Designing a minibinder against acyl carrier protein

The target is an acyl carrier protein from Acidobacteriota, a member of the family that shuttles growing acyl chains between enzymes. The site spans a largely hydrophobic helix with acidic residues at both ends, plus neighboring loops and short helical segments.

Target sequence: MASQSDLVGFNSRDQHFESYDECVNMSEQRGPVDLSARVIQVIAHTQRIPAEQVQLDSTFEELKIDSLDGINIIFALENEFGINIPDEGVQNLRSVRQTVEGVKKLVEEKQAVPPGVA

Starting binder, 86 residues: PPMREERRERVDGVDVTAVLEETPEGLRLTVTGRDGDRERTLRVVLRDGRPVRPDEPGQPPFDWEKDMPAALVMRRMIKEVRRRRQ

The two are predicted to dock like this:
């Protein structure tokens, strides 16, 4: 079944950081401002290319991402963020920026936070 | 038991036929889009629920503009396969 999140593959790093500051919790706050970076990492990982090659203004055509690659990226994004990307969202994905914007909107909707409050 | 399921949908004026079948290589999904006299077929094998290109050379790359209706049907069927395995 699902493993504990604090156990998977990170056994050496986290044990050393039993530091005495409260900053440990702040690092896990994962900046929501970095949603672009998370999306970029998912795309780069799925395509097996360096993350520096994936820029916000990159198009899927420039990155040689065909539709099968795109479908796999979409599944990876849904898994990473716990979202469901609707068909109209899939139709609109032509670039990294569009992908980030679409994922951001869906993440905000999943959190059930009105756009003016968050 | 080996299964075979066929679905036909019309998406944005394109007639899409999707066939899901069990094979010795795993679940195979073949999606054909027909737009007038033009026909394009996309083929994948599902490995752990992920679409993977089969070892079949000679297929043109998927064209986002021309093949989006077929891609949408393909994605929906993959999601249904994933749901059934839950």
């Amino acid at each position: 079944m699902a493993s504990q999140s604090d156990l998977v593959g990170f056994n050496s790093r986290d044990q050393h950081f039993e530091s005495y500051d409260e900053c440990v919790n702040m690092s896990e706050q994962r900046g929501p401002v970095d949603l672009s970076a998370r999306v970029i990492q998912v795309i780069a990982h799925t395509q097996r290319i360096p993350a520096e090659q994936v820029q916000l203004d990159s198009t899927f055509e420039e990155l040689k991402i065909d539709s099968l690659d795109g479908i796999n990226i979409i599944f990876a994004l849904e898994n990473e963020f716990g979202i469901n990307i609707p068909d109209e969202g899939v139709q609109n994905l032509r670039s990294v920026r569009q992908t980030v914007e679409g994922v951001k909107k869906l993440v905000e909707e999943k959190q059930a936070v009105p756009p003016g409050v968050a | 038991p080996p299964m075979r399921e066929e679905r036909r949908e019309r998406v944005d004026g394109v007639d899409v036929t999707a066939v899901l079948e069990e094979t010795p290589e795993g679940l195979r999904l073949t999606v054909t889009g027909r737009d007038g006299d033009r026909e394009r077929t996309l083929r994948v094998v599902l490995r752990d629920g992920r679409p993977v290109r089969p070892d079949e050379p000679g297929q043109p790359p998927f064209d986002w503009e021309k093949d989006m209706p077929a891609a949408l049907v393909m994605r929906r069927m993959i999601k249904e396969v994933r749901r059934r395995r839950q």

Every structure and outcome here is a prediction, with no affinity measurement behind it.

In the starting model, the binder's W64 lies against target F60, D66, S67 and G70, while its P51 and R53 sit beside target L68. The binder's helix runs past target F75, E78, D87 and V90. Mutations are always in the binder, and each variant is made from and compared with the working design, the best one so far.

Q: What does P51R, in the binder's fifth strand, do?

A: Computed binding goes down, and the starting design stays. Proline rests against target L68, N72 and F75, with a backbone hydrogen bond to N72, whereas arginine only grazes N72. The salt bridge from binder E65 to target R94 also disappears. A compact ring probably suits this mostly nonpolar patch better than a long, charged chain.

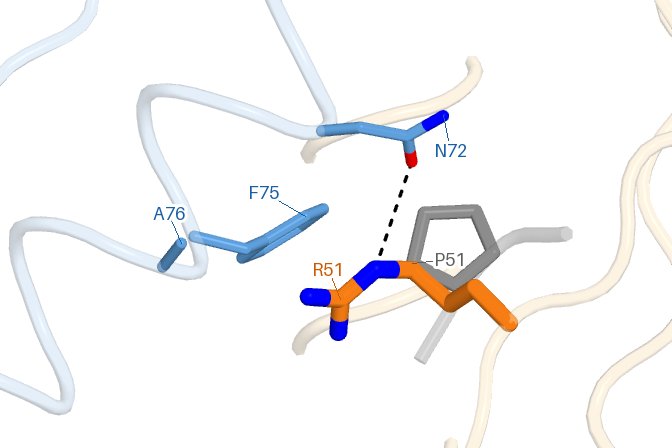
P51R near target N72, F75 and A76, with the old binder laid onto the new pose, the old side chain gray, the new one orange and target residues blue. Dashes in these pictures mark polar contacts in a single prediction; the discussion ignores those that don't recur across predictions.

Q: How does E80A, in the binder's helix, fare?

A: It ranks about the same and is not kept. Neither glutamate nor alanine makes a lasting contact with the target, so this charge appears to matter little to the interface.

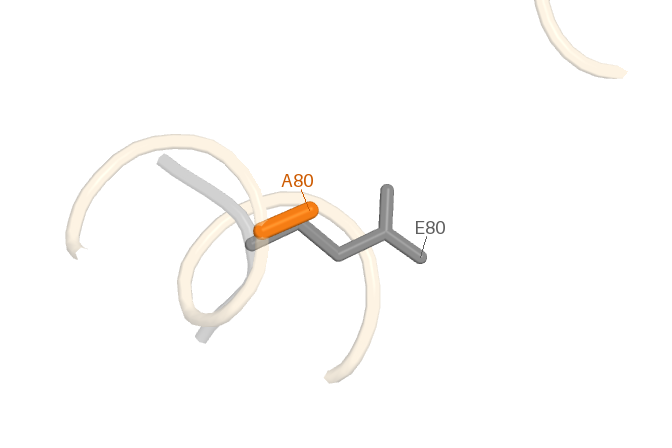
E80A, with no target residue near enough to draw.

Q: What happens with R53Y+R75K, in a loop and the helix respectively?

A: The pair ranks far worse and is dropped. Y53 gives up arginine's salt bridges to target D66 and D69 for packing and a hydrogen bond with N72. Binder V44 and P51 leave target L68, and P51 loses its bond to N72. K75 still holds target E78 and the I85 backbone but misses D87, perhaps because lysine's single amine spans fewer partners than arginine's broad guanidinium group. This variant cannot divide the blame between the mutations.

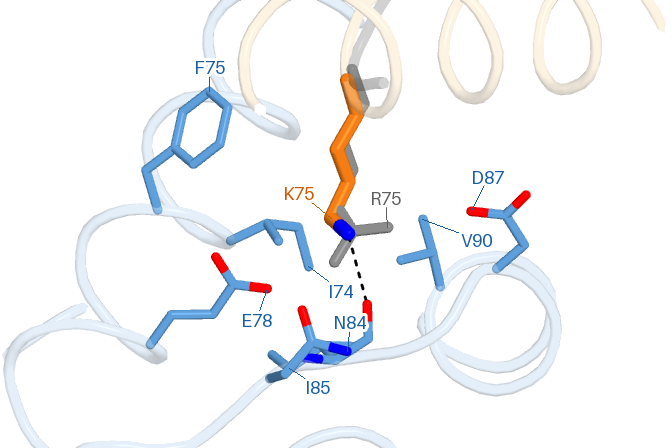
R75K among target F75, E78, I85 and D87.

Q: What is the effect of the loop mutation D63A?

A: It is expected to enhance affinity and joins the working design. Aspartate has no stable target partner, but the alanine backbone hydrogen-bonds to target S67. Binder F62 gains backbone bonds to S67 too, and binder P61 meets target D66. Since the new bonds use the binder's main chain, the likely benefit is a loop that settles more closely against the target.

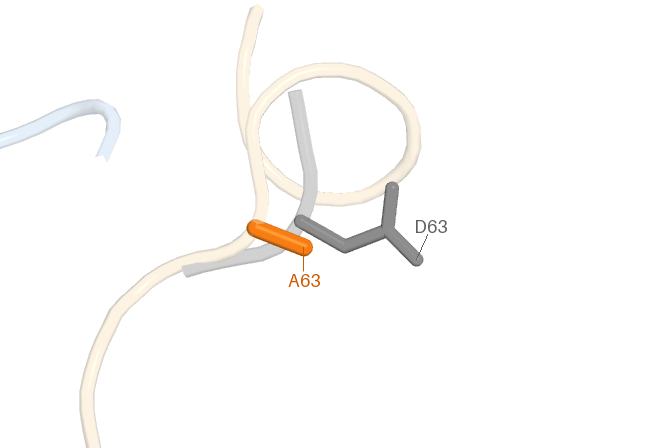
D63A, with no target residue within drawing range.

Q: How does the calculation treat R82M, near the end of the helix?

A: It is favored and carried forward. Arginine only brushes target F75, methionine makes no persistent contact, and binder P61 loses its packing against target D66. The contacts do not explain the gain.

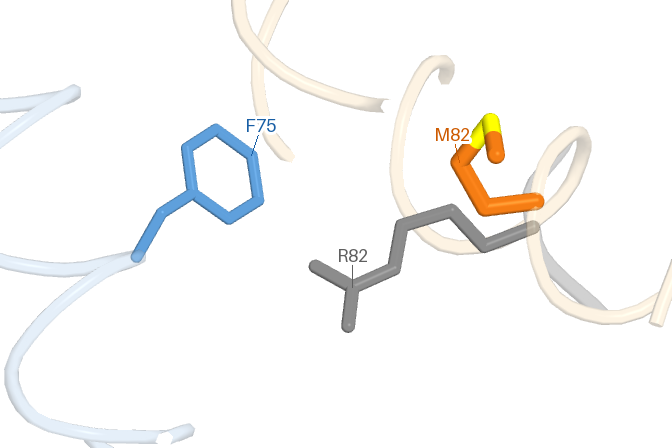
R82M beside target F75.

Q: What follows from changing two loop residues with F62I+E65H?

A: Computed binding falls sharply, so neither is kept. I62 retains backbone bonds to target S67 but loses the bond to D66 and phenylalanine's packing on S67 and L68. H65 replaces the salt bridge to target R94 with packing and hydrogen bonds involving R94 and the L93 backbone. Between them, binder W64 switches its hydrogen bond from target I65 to L93. The loop seems to be reseated less favorably, though neither mutation is isolated here.

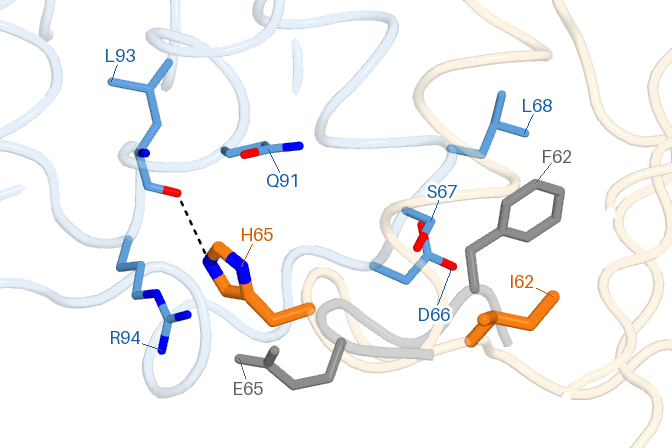
F62I+E65H with target D66, S67, L68, L93 and R94.

Q: Where does R53Y+A71L, pairing the loop tyrosine with a different helix mutation, rank?

A: It ranks better and becomes the working design. Alanine at 71 touches only target I71, while leucine also reaches S67 and L68, plausibly filling space over the hydrophobic helix. Y53 again trades its salt bridges for target N72, with the same losses at binder V44 and P51. Neither mutation earns sole credit, but tyrosine is evidently acceptable in this setting, which casts suspicion on R75K in the earlier pair.

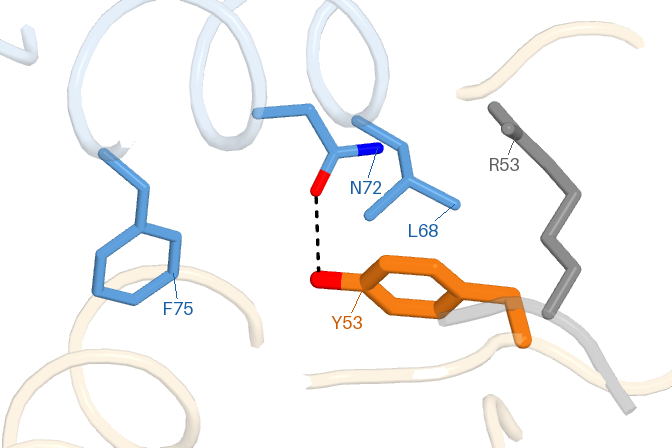
R53Y near target L68, N72 and F75, with the old binder laid onto the new pose.

Q: What comes of adding aromatic rings to the loop and helix with P61F+L72Y?

A: The calculation strongly disfavors the pair, and it is discarded. Beforehand, P61 skims target D66 and L72 lies against target D87 and V90. The variant cannot be placed reliably on the target, so its contacts are unknown. Losing proline's rigidity or crowding the interface could each be responsible.

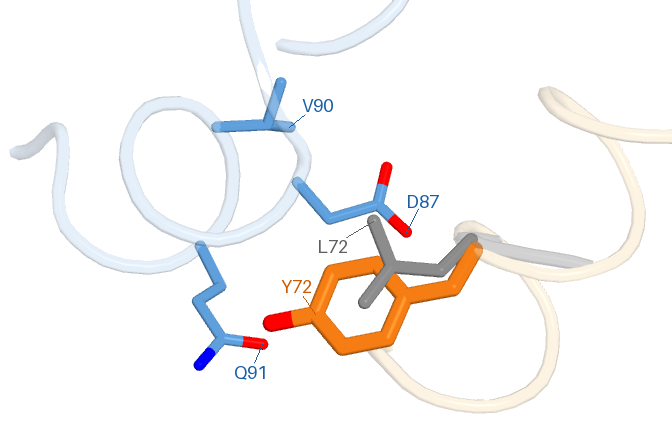
L72Y near target D87, V90 and Q91, with the variant laid onto the earlier design's pose.

Q: How do two loop phenylalanines, Y53F+E65F, perform?

A: They are expected to reduce affinity and are not adopted. F53 still packs against target L68 and N72 but lacks the hydroxyl for a hydrogen bond to N72. F65 forfeits the salt bridge to target R94 and finds no steady replacement. Either lost polar interaction, or both, could account for the decline.

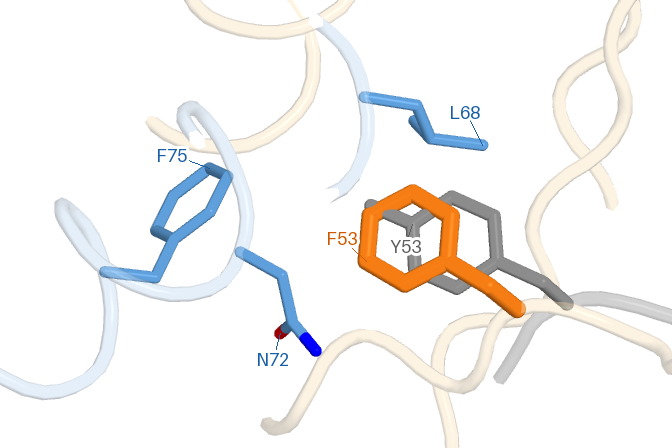
Y53F with target L68, N72 and F75.

Q: What does Y53L+L72R, in the loop and helix, change?

A: Computed binding holds about level, and the working design stands. L53 keeps target L68 but lets go of N72. R72 leaves target V90, forming a salt bridge with D87 and hydrogen bonds to Q91 and the D87 backbone. Binder R50 and P51 also pick up target F75. The gains and losses may cancel.

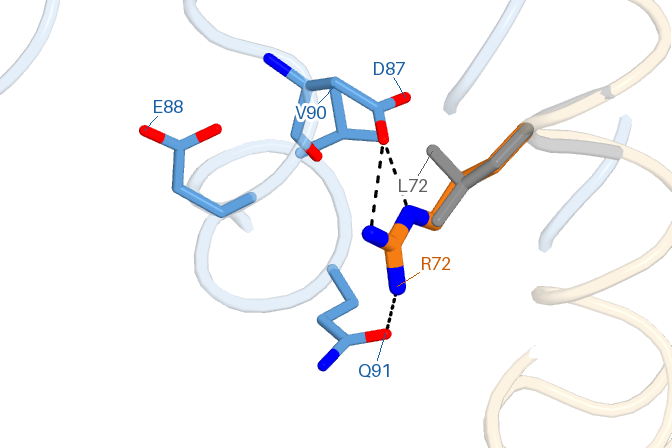
L72R with target D87, E88, V90 and Q91.

Q: What if the loop takes a positive charge through F62R?

A: The ranking is essentially unchanged, so F62 stays. Arginine preserves the backbone bonds to target D66 and S67 and the contact with L68, and adds packing on D66. An aromatic ring therefore seems unnecessary here, perhaps because arginine's long hydrocarbon stem can stand in for it.

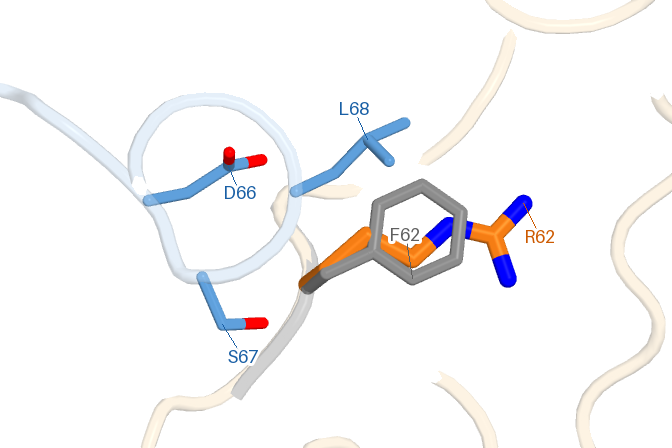
F62R beside target D66, S67 and L68.

Q: And if the helix takes one through L71K?

A: Computed binding drops steeply, and leucine is retained. Lysine still touches target S67 and I71 but loses L68, while binder P51 gains target F75. The probable cost is placing a charge on a hydrophobic surface with no salt bridge to offset its loss of water.

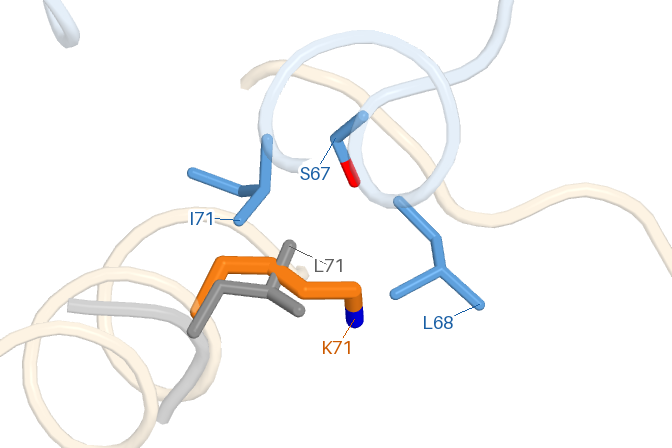
L71K against target S67, L68 and I71.

Q: What does A63E, which returns an acid to this loop position, do?

A: It is neutral in the calculation, and alanine remains. Glutamate keeps the backbone hydrogen bond to target S67. This suggests that the earlier gain from D63A has more to do with loop geometry than with removing a negative charge.

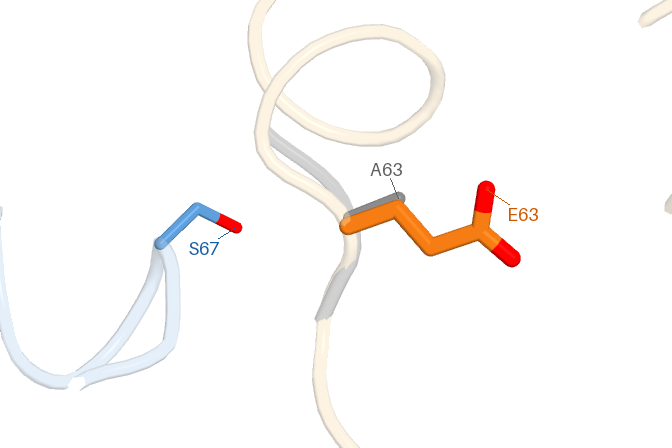
A63E beside target S67.

Q: How does F62I fare on its own?

A: It ranks worse and is set aside. Isoleucine touches target L68 and keeps one bond to S67, but loses the bond to D66 and the main-chain pairing with S67. Binder A63 also releases target S67, and binder Y53 leaves target N72, although binder V44 and P51 regain old contacts. Unlike phenylalanine and arginine, isoleucine branches right next to the backbone, which may distort the loop.

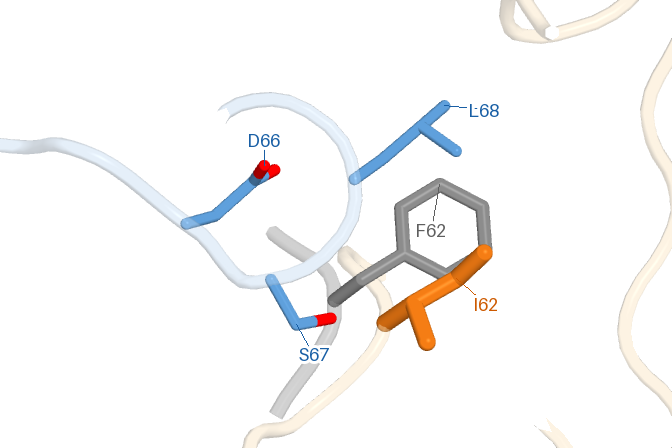
F62I with target D66, S67 and L68.

Q: What results from replacing two basic helix residues with R75H+K79Q?

A: Predicted affinity is about the same, and the pair is not carried forward. The original residues form salt bridges with target E78 and, for R75, D87. These vanish, as does K79's bond to target N84, but both replacements pack against and hydrogen-bond to E78. Q79 takes over R75's bond to the target I85 backbone, and binder R76 bridges to target D87. The polar network appears to be rebuilt from different parts.

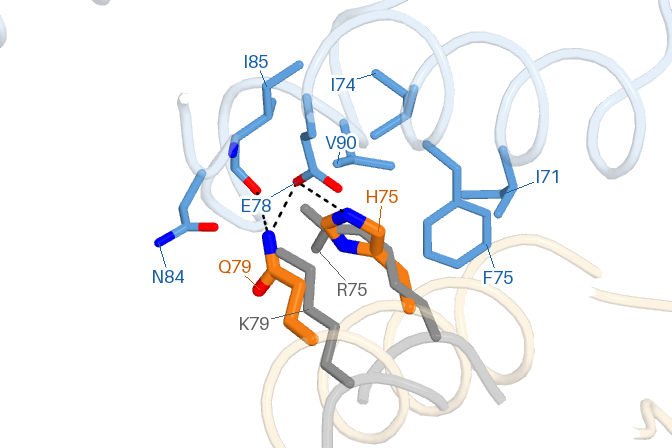
R75H+K79Q among target I71, I74, F75, E78 and I85.

Q: What is the outcome of D67P, early in the helix?

A: It is heavily disfavored by the calculation and rejected. Aspartate makes only glancing contact with target S67, yet the proline variant yields no dependable model of the complex. That small contact hardly explains the result. Proline's restricted backbone and missing amide hydrogen may disturb the junction between loop and helix.

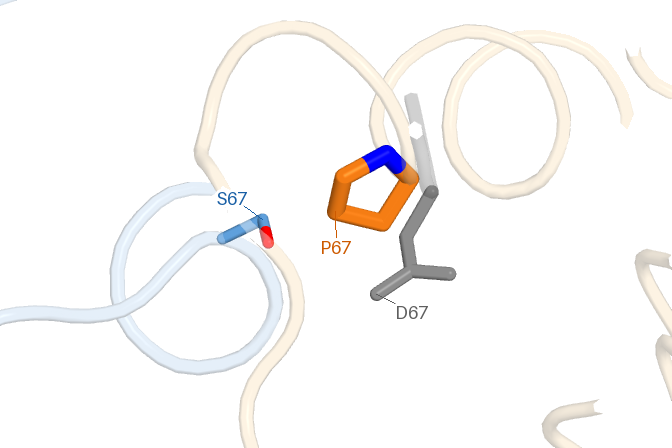
D67P near target S67.

Q: How does R75V, in the middle of the helix, compare?

A: It is expected to reduce affinity greatly, so arginine stays. Valine keeps the packing on target I71 and F75 but cannot bond to E78, D87 or the I85 backbone. Binder Y53 also loses target N72, and binder F62 its bond to target D66. In contrast to R75H+K79Q, no new polar contacts compensate, which probably explains the difference.

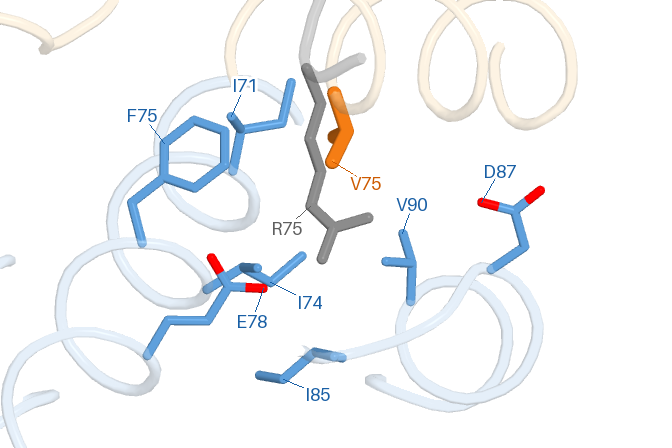
R75V among target I71, F75, E78, I85 and D87.

The best design overall is R53Y+D63A+A71L+R82M. It ranks far better than the start, and its interface is predicted with confidence.

Final sequence: PPMREERRERVDGVDVTAVLEETPEGLRLTVTGRDGDRERTLRVVLRDGRPVYPDEPGQPPFAWEKDMPALLVMRRMIKEVMRRRQ

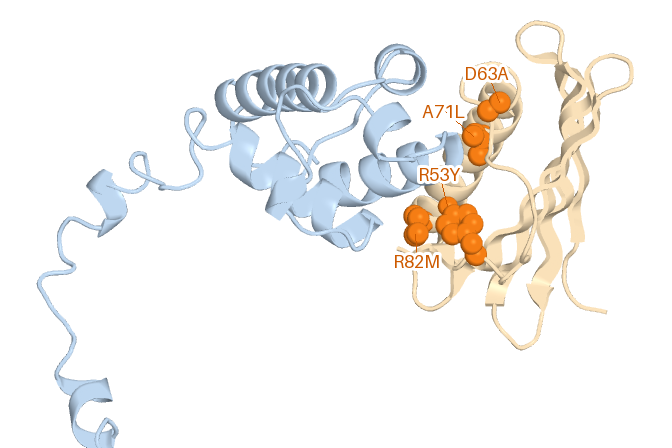
The whole final complex, with the target pale blue, the binder pale orange and side chains that differ from the start as orange spheres.

Against this target, the predictions favor a nonpolar center with polar edges. Binder L71 and I78 cover target L68, I71 and F75, while binder Y53 offers both a ring and a hydrogen bond to target N72. The binder's loop should present its backbone to target D66 and S67, which phenylalanine or arginine at 62 and alanine or glutamate at 63 allow. Binder W64 packs broadly, though it is never varied, and binder E65 pairs with target R94. Around target E78, I85 and D87, the calculation prefers hydrogen-bond donors at binder 75 and 79, either arginine with lysine or histidine with glutamine.

In the binder, the predictions argue against arginine at 51, isoleucine at 62, proline at 67, lysine at 71 and valine at 75. R75K, E65H, P61F, L72Y, Y53F and E65F also call for caution, although each is disfavored only as part of a pair.